A glutamine sits in the middle of a mostly greasy loop on the Costars family protein ABRACL, with leucines on one side and a glycine and a valine on the other. That loop and the nearby helices form the site for our binder, an antibody Fv.

Target sequence: MNVEHEVSLLIDEIRRLGSKNADGKTSVKFGVLFNDDQCANLFEALVGTLKAAKRKKVITFDGELLLQGVHDNVDVVLLQD

Starting antibody: VH: QVQLVQSGAEVKKPGSSVKVSCKASGGTIENLLISWVRQAPGQGLEWMGWIFSFAGLSNYAQKFQGRVIITADESSNTAYMELNSLKSEDTAVYYCAKMAEQDSGGRSSNRTNAFDIWGQGTMVTVSS VL: DIVLTQTPLSLPVSLGDQASISCRSSQSVVSEFGGKRLHWYLQKPGQSPKLLIYKISNRFSGVPDRFSGSGSGTDFTLKISRVEAEDLGVYFCSQNQEQLRTTFGAGTKLELK

Structures and binding effects alike are predictions, not measurements, and may be mistaken. Residues are numbered sequentially along each chain, not by an antibody scheme. Each design is compared with the parent, the best design so far.

## Design 1

Heavy-chain p.Trp50Tyr + light-chain p.Gly34Phe replace a tryptophan resting on target Val70 and a glycine grazing target Asn35. Computed binding goes down, and the parent stays. No reliable pose emerges. The smaller ring may cover the valine less well, or the phenylalanine may crowd its loop.

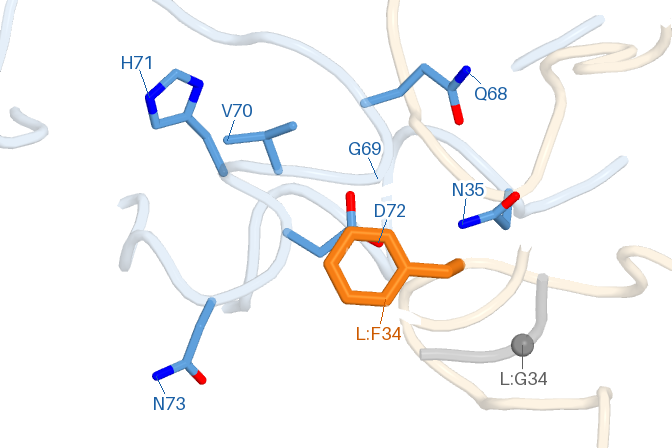
Light-chain p.Gly34Phe near target Asn35 and Asp72, with the old residue gray, the new one orange and the target blue. The close-ups each come from a single predicted structure, whose polar contacts are dashed; the description keeps to bonds found in a majority of the models.

## Design 2

Heavy-chain p.Arg107Phe removes an arginine that brushes target Ala40, Asn41, Phe43 and Glu44. Predicted binding is about level, so the swap is dropped. The phenylalanine finds no lasting contact, suggesting those glancing touches matter little in this parent.

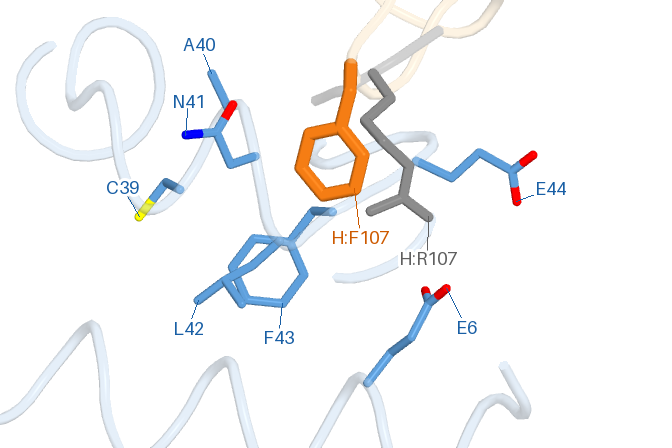
Heavy-chain p.Arg107Phe with target Ala40, Asn41, Phe43 and Glu44.

## Design 3

Heavy-chain p.Arg107Asn + light-chain p.Phe33His change the same arginine and a phenylalanine nestled against target Lys29, Gly31, Val32, Asp72 and Asn73. The pair is expected to hurt and is discarded. Its pose is uncertain, but the smaller, more polar histidine may fill that patch poorly.

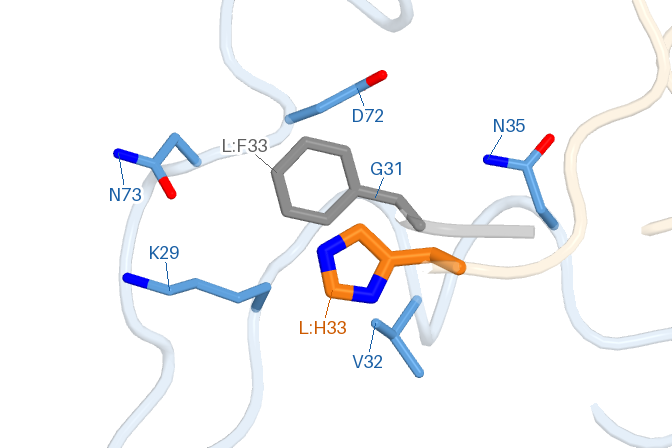
Light-chain p.Phe33His among target Lys29, Val32, Asp72 and Asn73.

## Design 4

Heavy-chain p.Arg111Gly strips away a side chain that lies against target Ala40. Computed binding goes up, making this the parent. The glycine only skims target Phe34 and Gln68, so new contacts hardly explain the gain. Perhaps the long CDR-H3 loop settles more easily without the bulky, charged arginine.

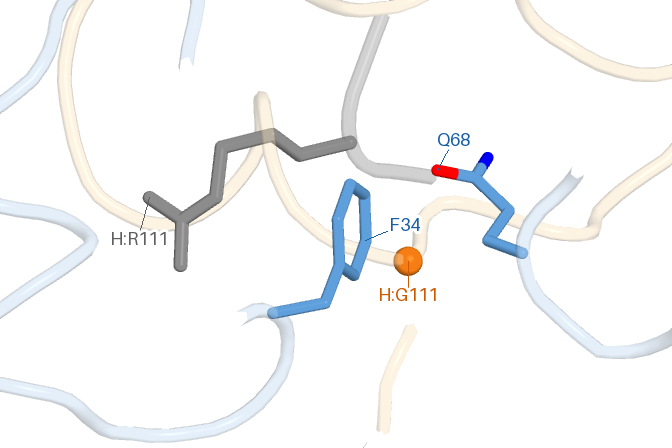
Heavy-chain p.Arg111Gly beside target Phe34 and Gln68.

## Design 5

Heavy-chain p.Arg107Phe returns, with the arginine now grazing only target Ala40 and Asn41. This time it is predicted to diminish binding, and the parent stands. There is no trustworthy pose to inspect, though the nearby glycine swap may have changed what the loop tolerates.

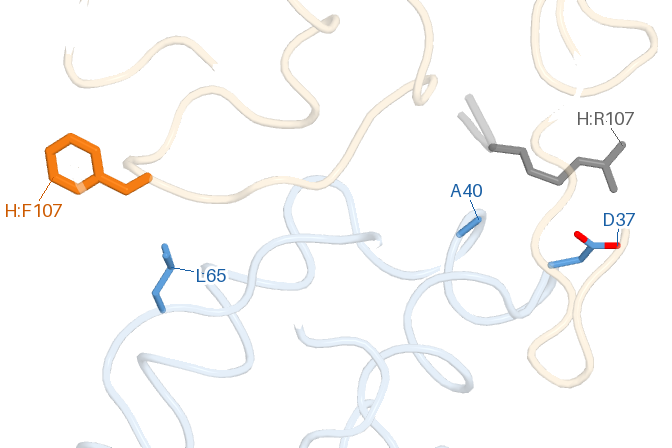
Heavy-chain p.Arg107Phe with target Asp37, Ala40 and Leu65.

## Design 6

Heavy-chain p.Ser109Gly trims a serine with no stable hold on the target. Computed binding barely moves, and the serine stays. The glycine is equally detached, while heavy-chain Arg107 gains a backbone-to-backbone hydrogen bond with target Glu44, to no apparent benefit.

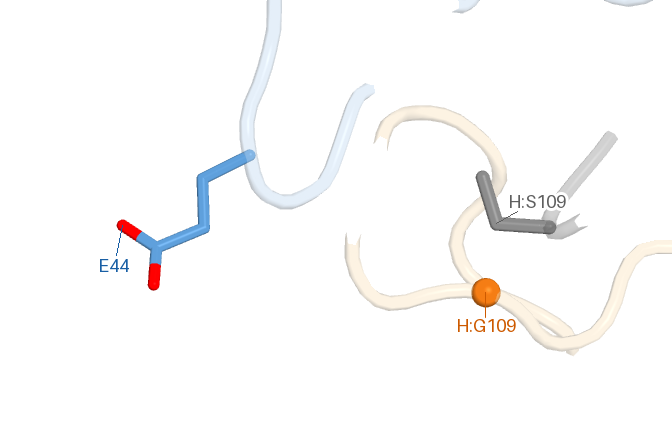
Heavy-chain p.Ser109Gly near target Glu44.

## Design 7

Heavy-chain p.Met99Leu + p.Gln102Asp alter residues that make no regular target contact in this parent. Predicted binding goes down, so neither is kept. Without a dependable pose, the cause is unclear.

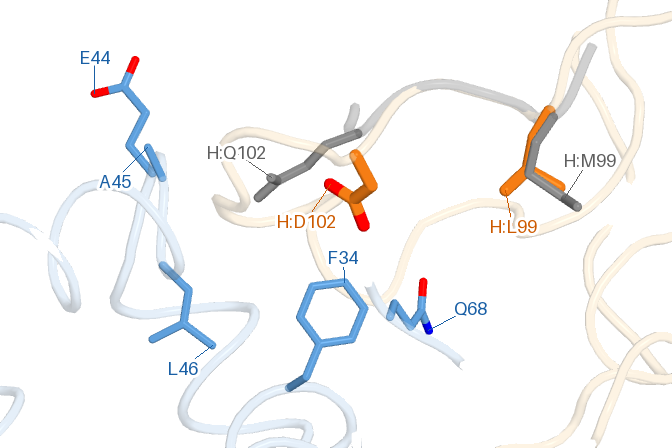
Heavy-chain p.Met99Leu + p.Gln102Asp with target Phe34, Glu44 and Gln68.

## Design 8

Heavy-chain p.Ser109Gly + p.Asn110Arg replace neighbors that do not engage the target. Expected binding is essentially unchanged, as is the parent. Neither newcomer makes a lasting contact, so this stretch probably lies outside the working interface.

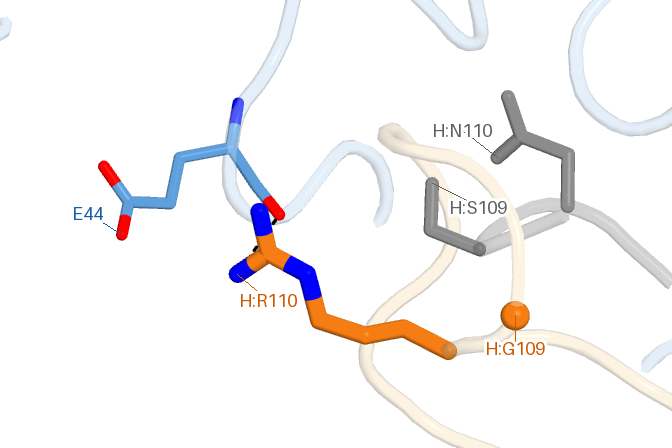
Heavy-chain p.Ser109Gly + p.Asn110Arg near target Glu44.

## Design 9

In heavy-chain p.Ser104Asp + p.Thr112Ile, the outgoing serine lightly touches target Glu44, and the threonine target Gln68. Computed binding goes down sharply, and both swaps are dropped. No convincing pose results. Repulsion between the aspartate and target Glu44 is plausible, but the isoleucine could also be responsible.

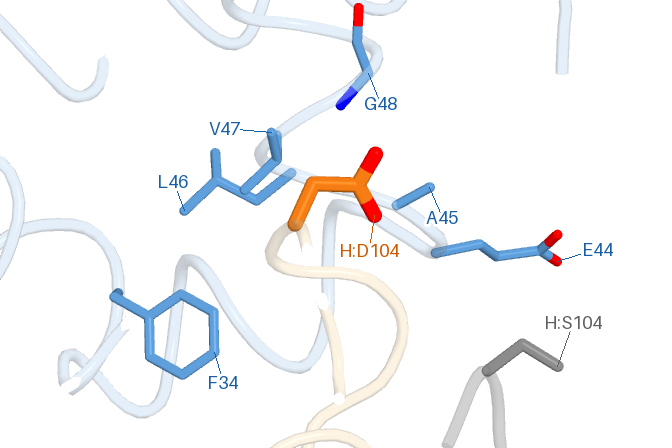
Heavy-chain p.Ser104Asp beside target Glu44, Ala45 and Leu46.

## Design 10

Light-chain p.Ser31Gln + p.Leu100Ser change an unengaged serine and a leucine pressed against target Gly69 and Val70. They are expected to hurt badly, and the parent remains. The pose is unresolved, but a small polar serine would likely forfeit the leucine's hydrophobic cover of the target loop.

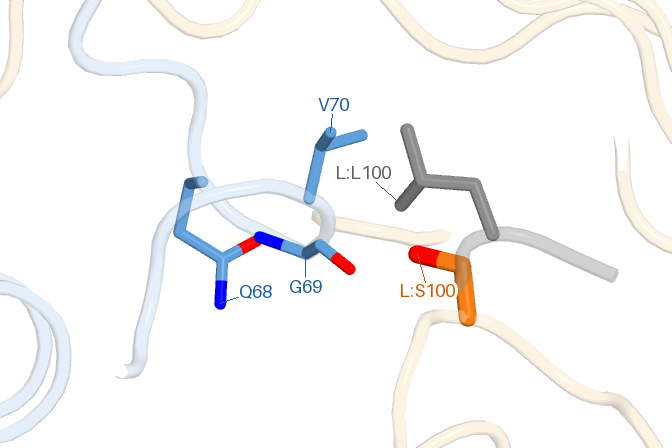
Light-chain p.Leu100Ser with target Gln68, Gly69 and Val70.

## Design 11

Heavy-chain p.Met99Leu + p.Glu101Tyr replace CDR-H3 residues lacking any firm target contact. The pair is predicted to boost binding greatly and becomes the parent. The leucine stays off the target, but the tyrosine lies against target Leu67. Next door, heavy-chain Gln102 now meets target Ala45 and hydrogen bonds to the backbone of target Leu46 and Val47. An aromatic ring suits a leucine surface better than a carboxylate does and may help position its neighbor, though neither swap is tested alone.

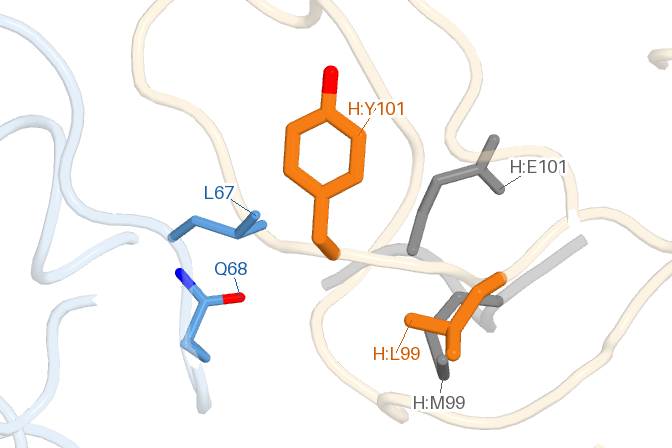
Heavy-chain p.Met99Leu + p.Glu101Tyr with target Leu67 and Gln68.

## Design 12

Heavy-chain p.Gln102Asp shortens that glutamine and adds a charge. In the parent it contacts target Phe34, Ala45 and Val47, hydrogen bonds to the backbone of target Leu46 and Val47, and uses its own backbone to bond with target Gln68. Computed binding holds roughly steady, and the glutamine is retained.

The aspartate keeps contact with target Phe34 and Gln68, but the pose shifts. Heavy-chain Ser104 gains backbone bonds with target Leu46 and Val47, as does heavy-chain Arg107 with target Ala40. These may offset the losses, which include packing on target Leu65 and Leu67 and a hydrogen bond to target Lys51.

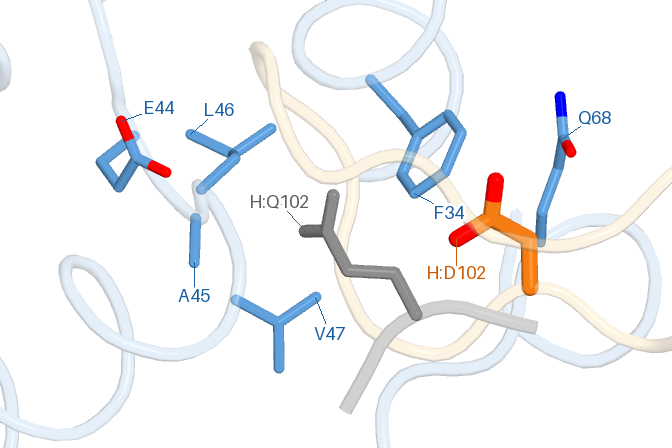
Heavy-chain p.Gln102Asp among target Phe34, Leu46, Val47 and Gln68.

## Design 13

Light-chain p.Ser31Asn + p.Ile56Val change residues with no settled target contact. Together they are expected to help, and both carry forward. The asparagine just reaches target Asp72, while the valine stays clear. So faint a contact explains little, and the loops may simply sit better.

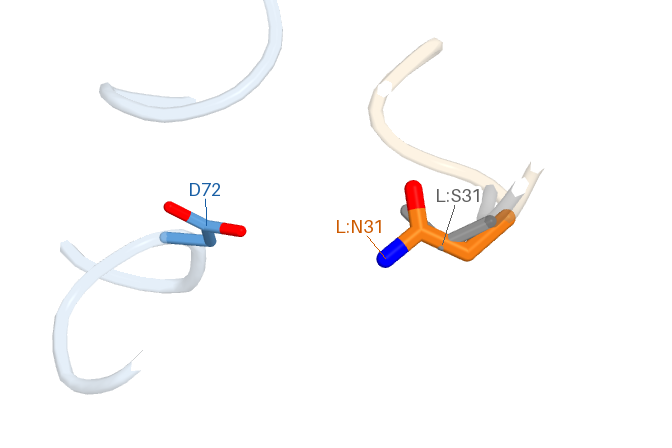
Light-chain p.Ser31Asn near target Asp72.

## Design 14

Heavy-chain p.Ala100Pro + p.Ser108Gly replace CDR-H3 residues that do not grip the target. Modelled binding goes down steeply, and the pair is discarded. The proline's backbone bonds with target Gln68, and heavy-chain Tyr101 reaches target Leu65. However, heavy-chain Gln102 loses its packing against target Phe34 and its bonds to target Leu46 and Gln68. Stiffening one point and loosening another may reshape the loop.

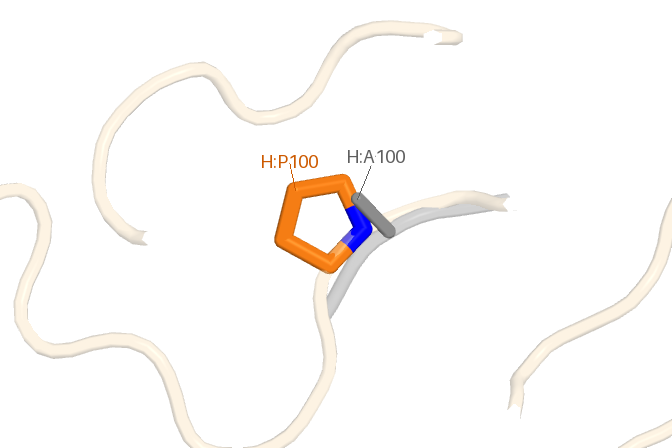
Heavy-chain p.Ala100Pro, with no target residue close enough to draw.

## Design 15

Heavy-chain p.Ala55Thr + light-chain p.Arg37Tyr replace an alanine grazing target Leu65 and an arginine salt-bridged to target Asp72. They are predicted to diminish binding greatly, so the parent stays. The threonine sits against target Leu65, but the tyrosine merely brushes target Asn35, Gln68, Gly69 and Asp72. Heavy-chain Asn113 also loses its hydrogen bond to target Gln68. The likeliest cause is the missing salt bridge, which a neutral ring cannot supply.

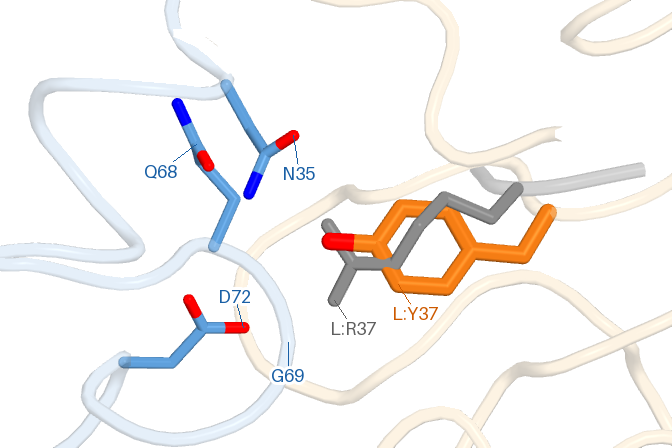
Light-chain p.Arg37Tyr with target Asn35, Gln68, Gly69 and Asp72.

## Design 16

Heavy-chain p.Thr28Ile + p.Gln102Asp change a threonine off the interface and the glutamine that contacts target Phe34, Ala45 to Val47, and Gln68. Computed binding goes far down, and neither swap survives. The isoleucine finds no partner, and the aspartate keeps only a backbone bond to target Gln68. The compensating bonds of design 12 do not appear, which may explain the difference, though the isoleucine and the newer light chain could both play a part.

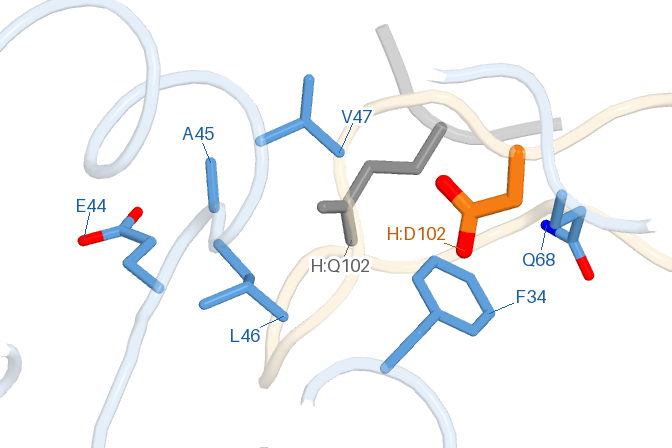
Heavy-chain p.Gln102Asp with target Phe34, Ala45, Val47 and Gln68.

## Design 17

Heavy-chain p.Ser108Gly + p.Thr112Arg alter residues without a persistent target contact. The combination is expected to hurt severely and is dropped. The arginine leans on target Phe34, while heavy-chain Tyr101 and Arg107 pick up target Gln68 and Asn41, respectively. Heavy-chain Gln102, however, lets go of target Leu46 and Val47. The arginine may displace it, or the glycine, shared with design 14, may unsettle the loop.

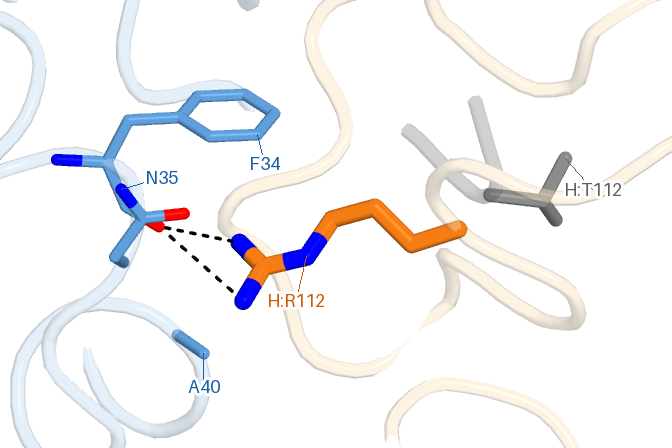
Heavy-chain p.Thr112Arg beside target Phe34, Asn35 and Ala40.

## The resulting antibody

Design 13 is the best overall, carrying heavy-chain p.Met99Leu + p.Glu101Tyr + p.Arg111Gly and light-chain p.Ser31Asn + p.Ile56Val. Its predicted binding is far better than the starting antibody's, with moderate confidence in the modelled interface.

Final sequence: VH: QVQLVQSGAEVKKPGSSVKVSCKASGGTIENLLISWVRQAPGQGLEWMGWIFSFAGLSNYAQKFQGRVIITADESSNTAYMELNSLKSEDTAVYYCAKLAYQDSGGRSSNGTNAFDIWGQGTMVTVSS VL: DIVLTQTPLSLPVSLGDQASISCRSSQSVVNEFGGKRLHWYLQKPGQSPKLLIYKVSNRFSGVPDRFSGSGSGTDFTLKISRVEAEDLGVYFCSQNQEQLRTTFGAGTKLELK

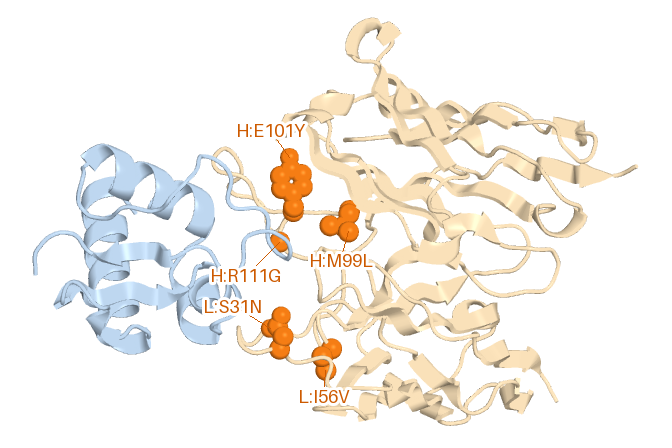
The final complex, with the target pale blue, the antibody pale orange and side chains that differ from the start as orange spheres.

## What ABRACL wants

The predictions favor hydrophobic cover for the target loop. Heavy-chain Phe52 meets target Leu65, heavy-chain Leu33 and Tyr101 meet target Leu67, and heavy-chain Trp50 and light-chain Leu100 meet target Val70. Light-chain Phe33 adds a nonpolar ring over the patch around target Val32.

They also favor well-placed polar partners: a positive charge at light-chain Arg37 for target Asp72, an amide at heavy-chain Asn113 for target Gln68, and a long neutral amide at heavy-chain Gln102 for the backbone of target Leu46 and Val47. Aspartate at that last position breaks even only in a shifted pose where other bonds form.

Much of this evidence comes from paired swaps, so individual blame is tentative. Still, the predictions argue against shrinking the hydrophobic anchors or making them polar, giving up the salt bridge, or adding acid near target Glu44. In CDR-H3 they favor glycine over arginine at heavy-chain position 111, but not extra flexibility everywhere, and they disfavor trading the reach of heavy-chain Gln102 for scattered new contacts.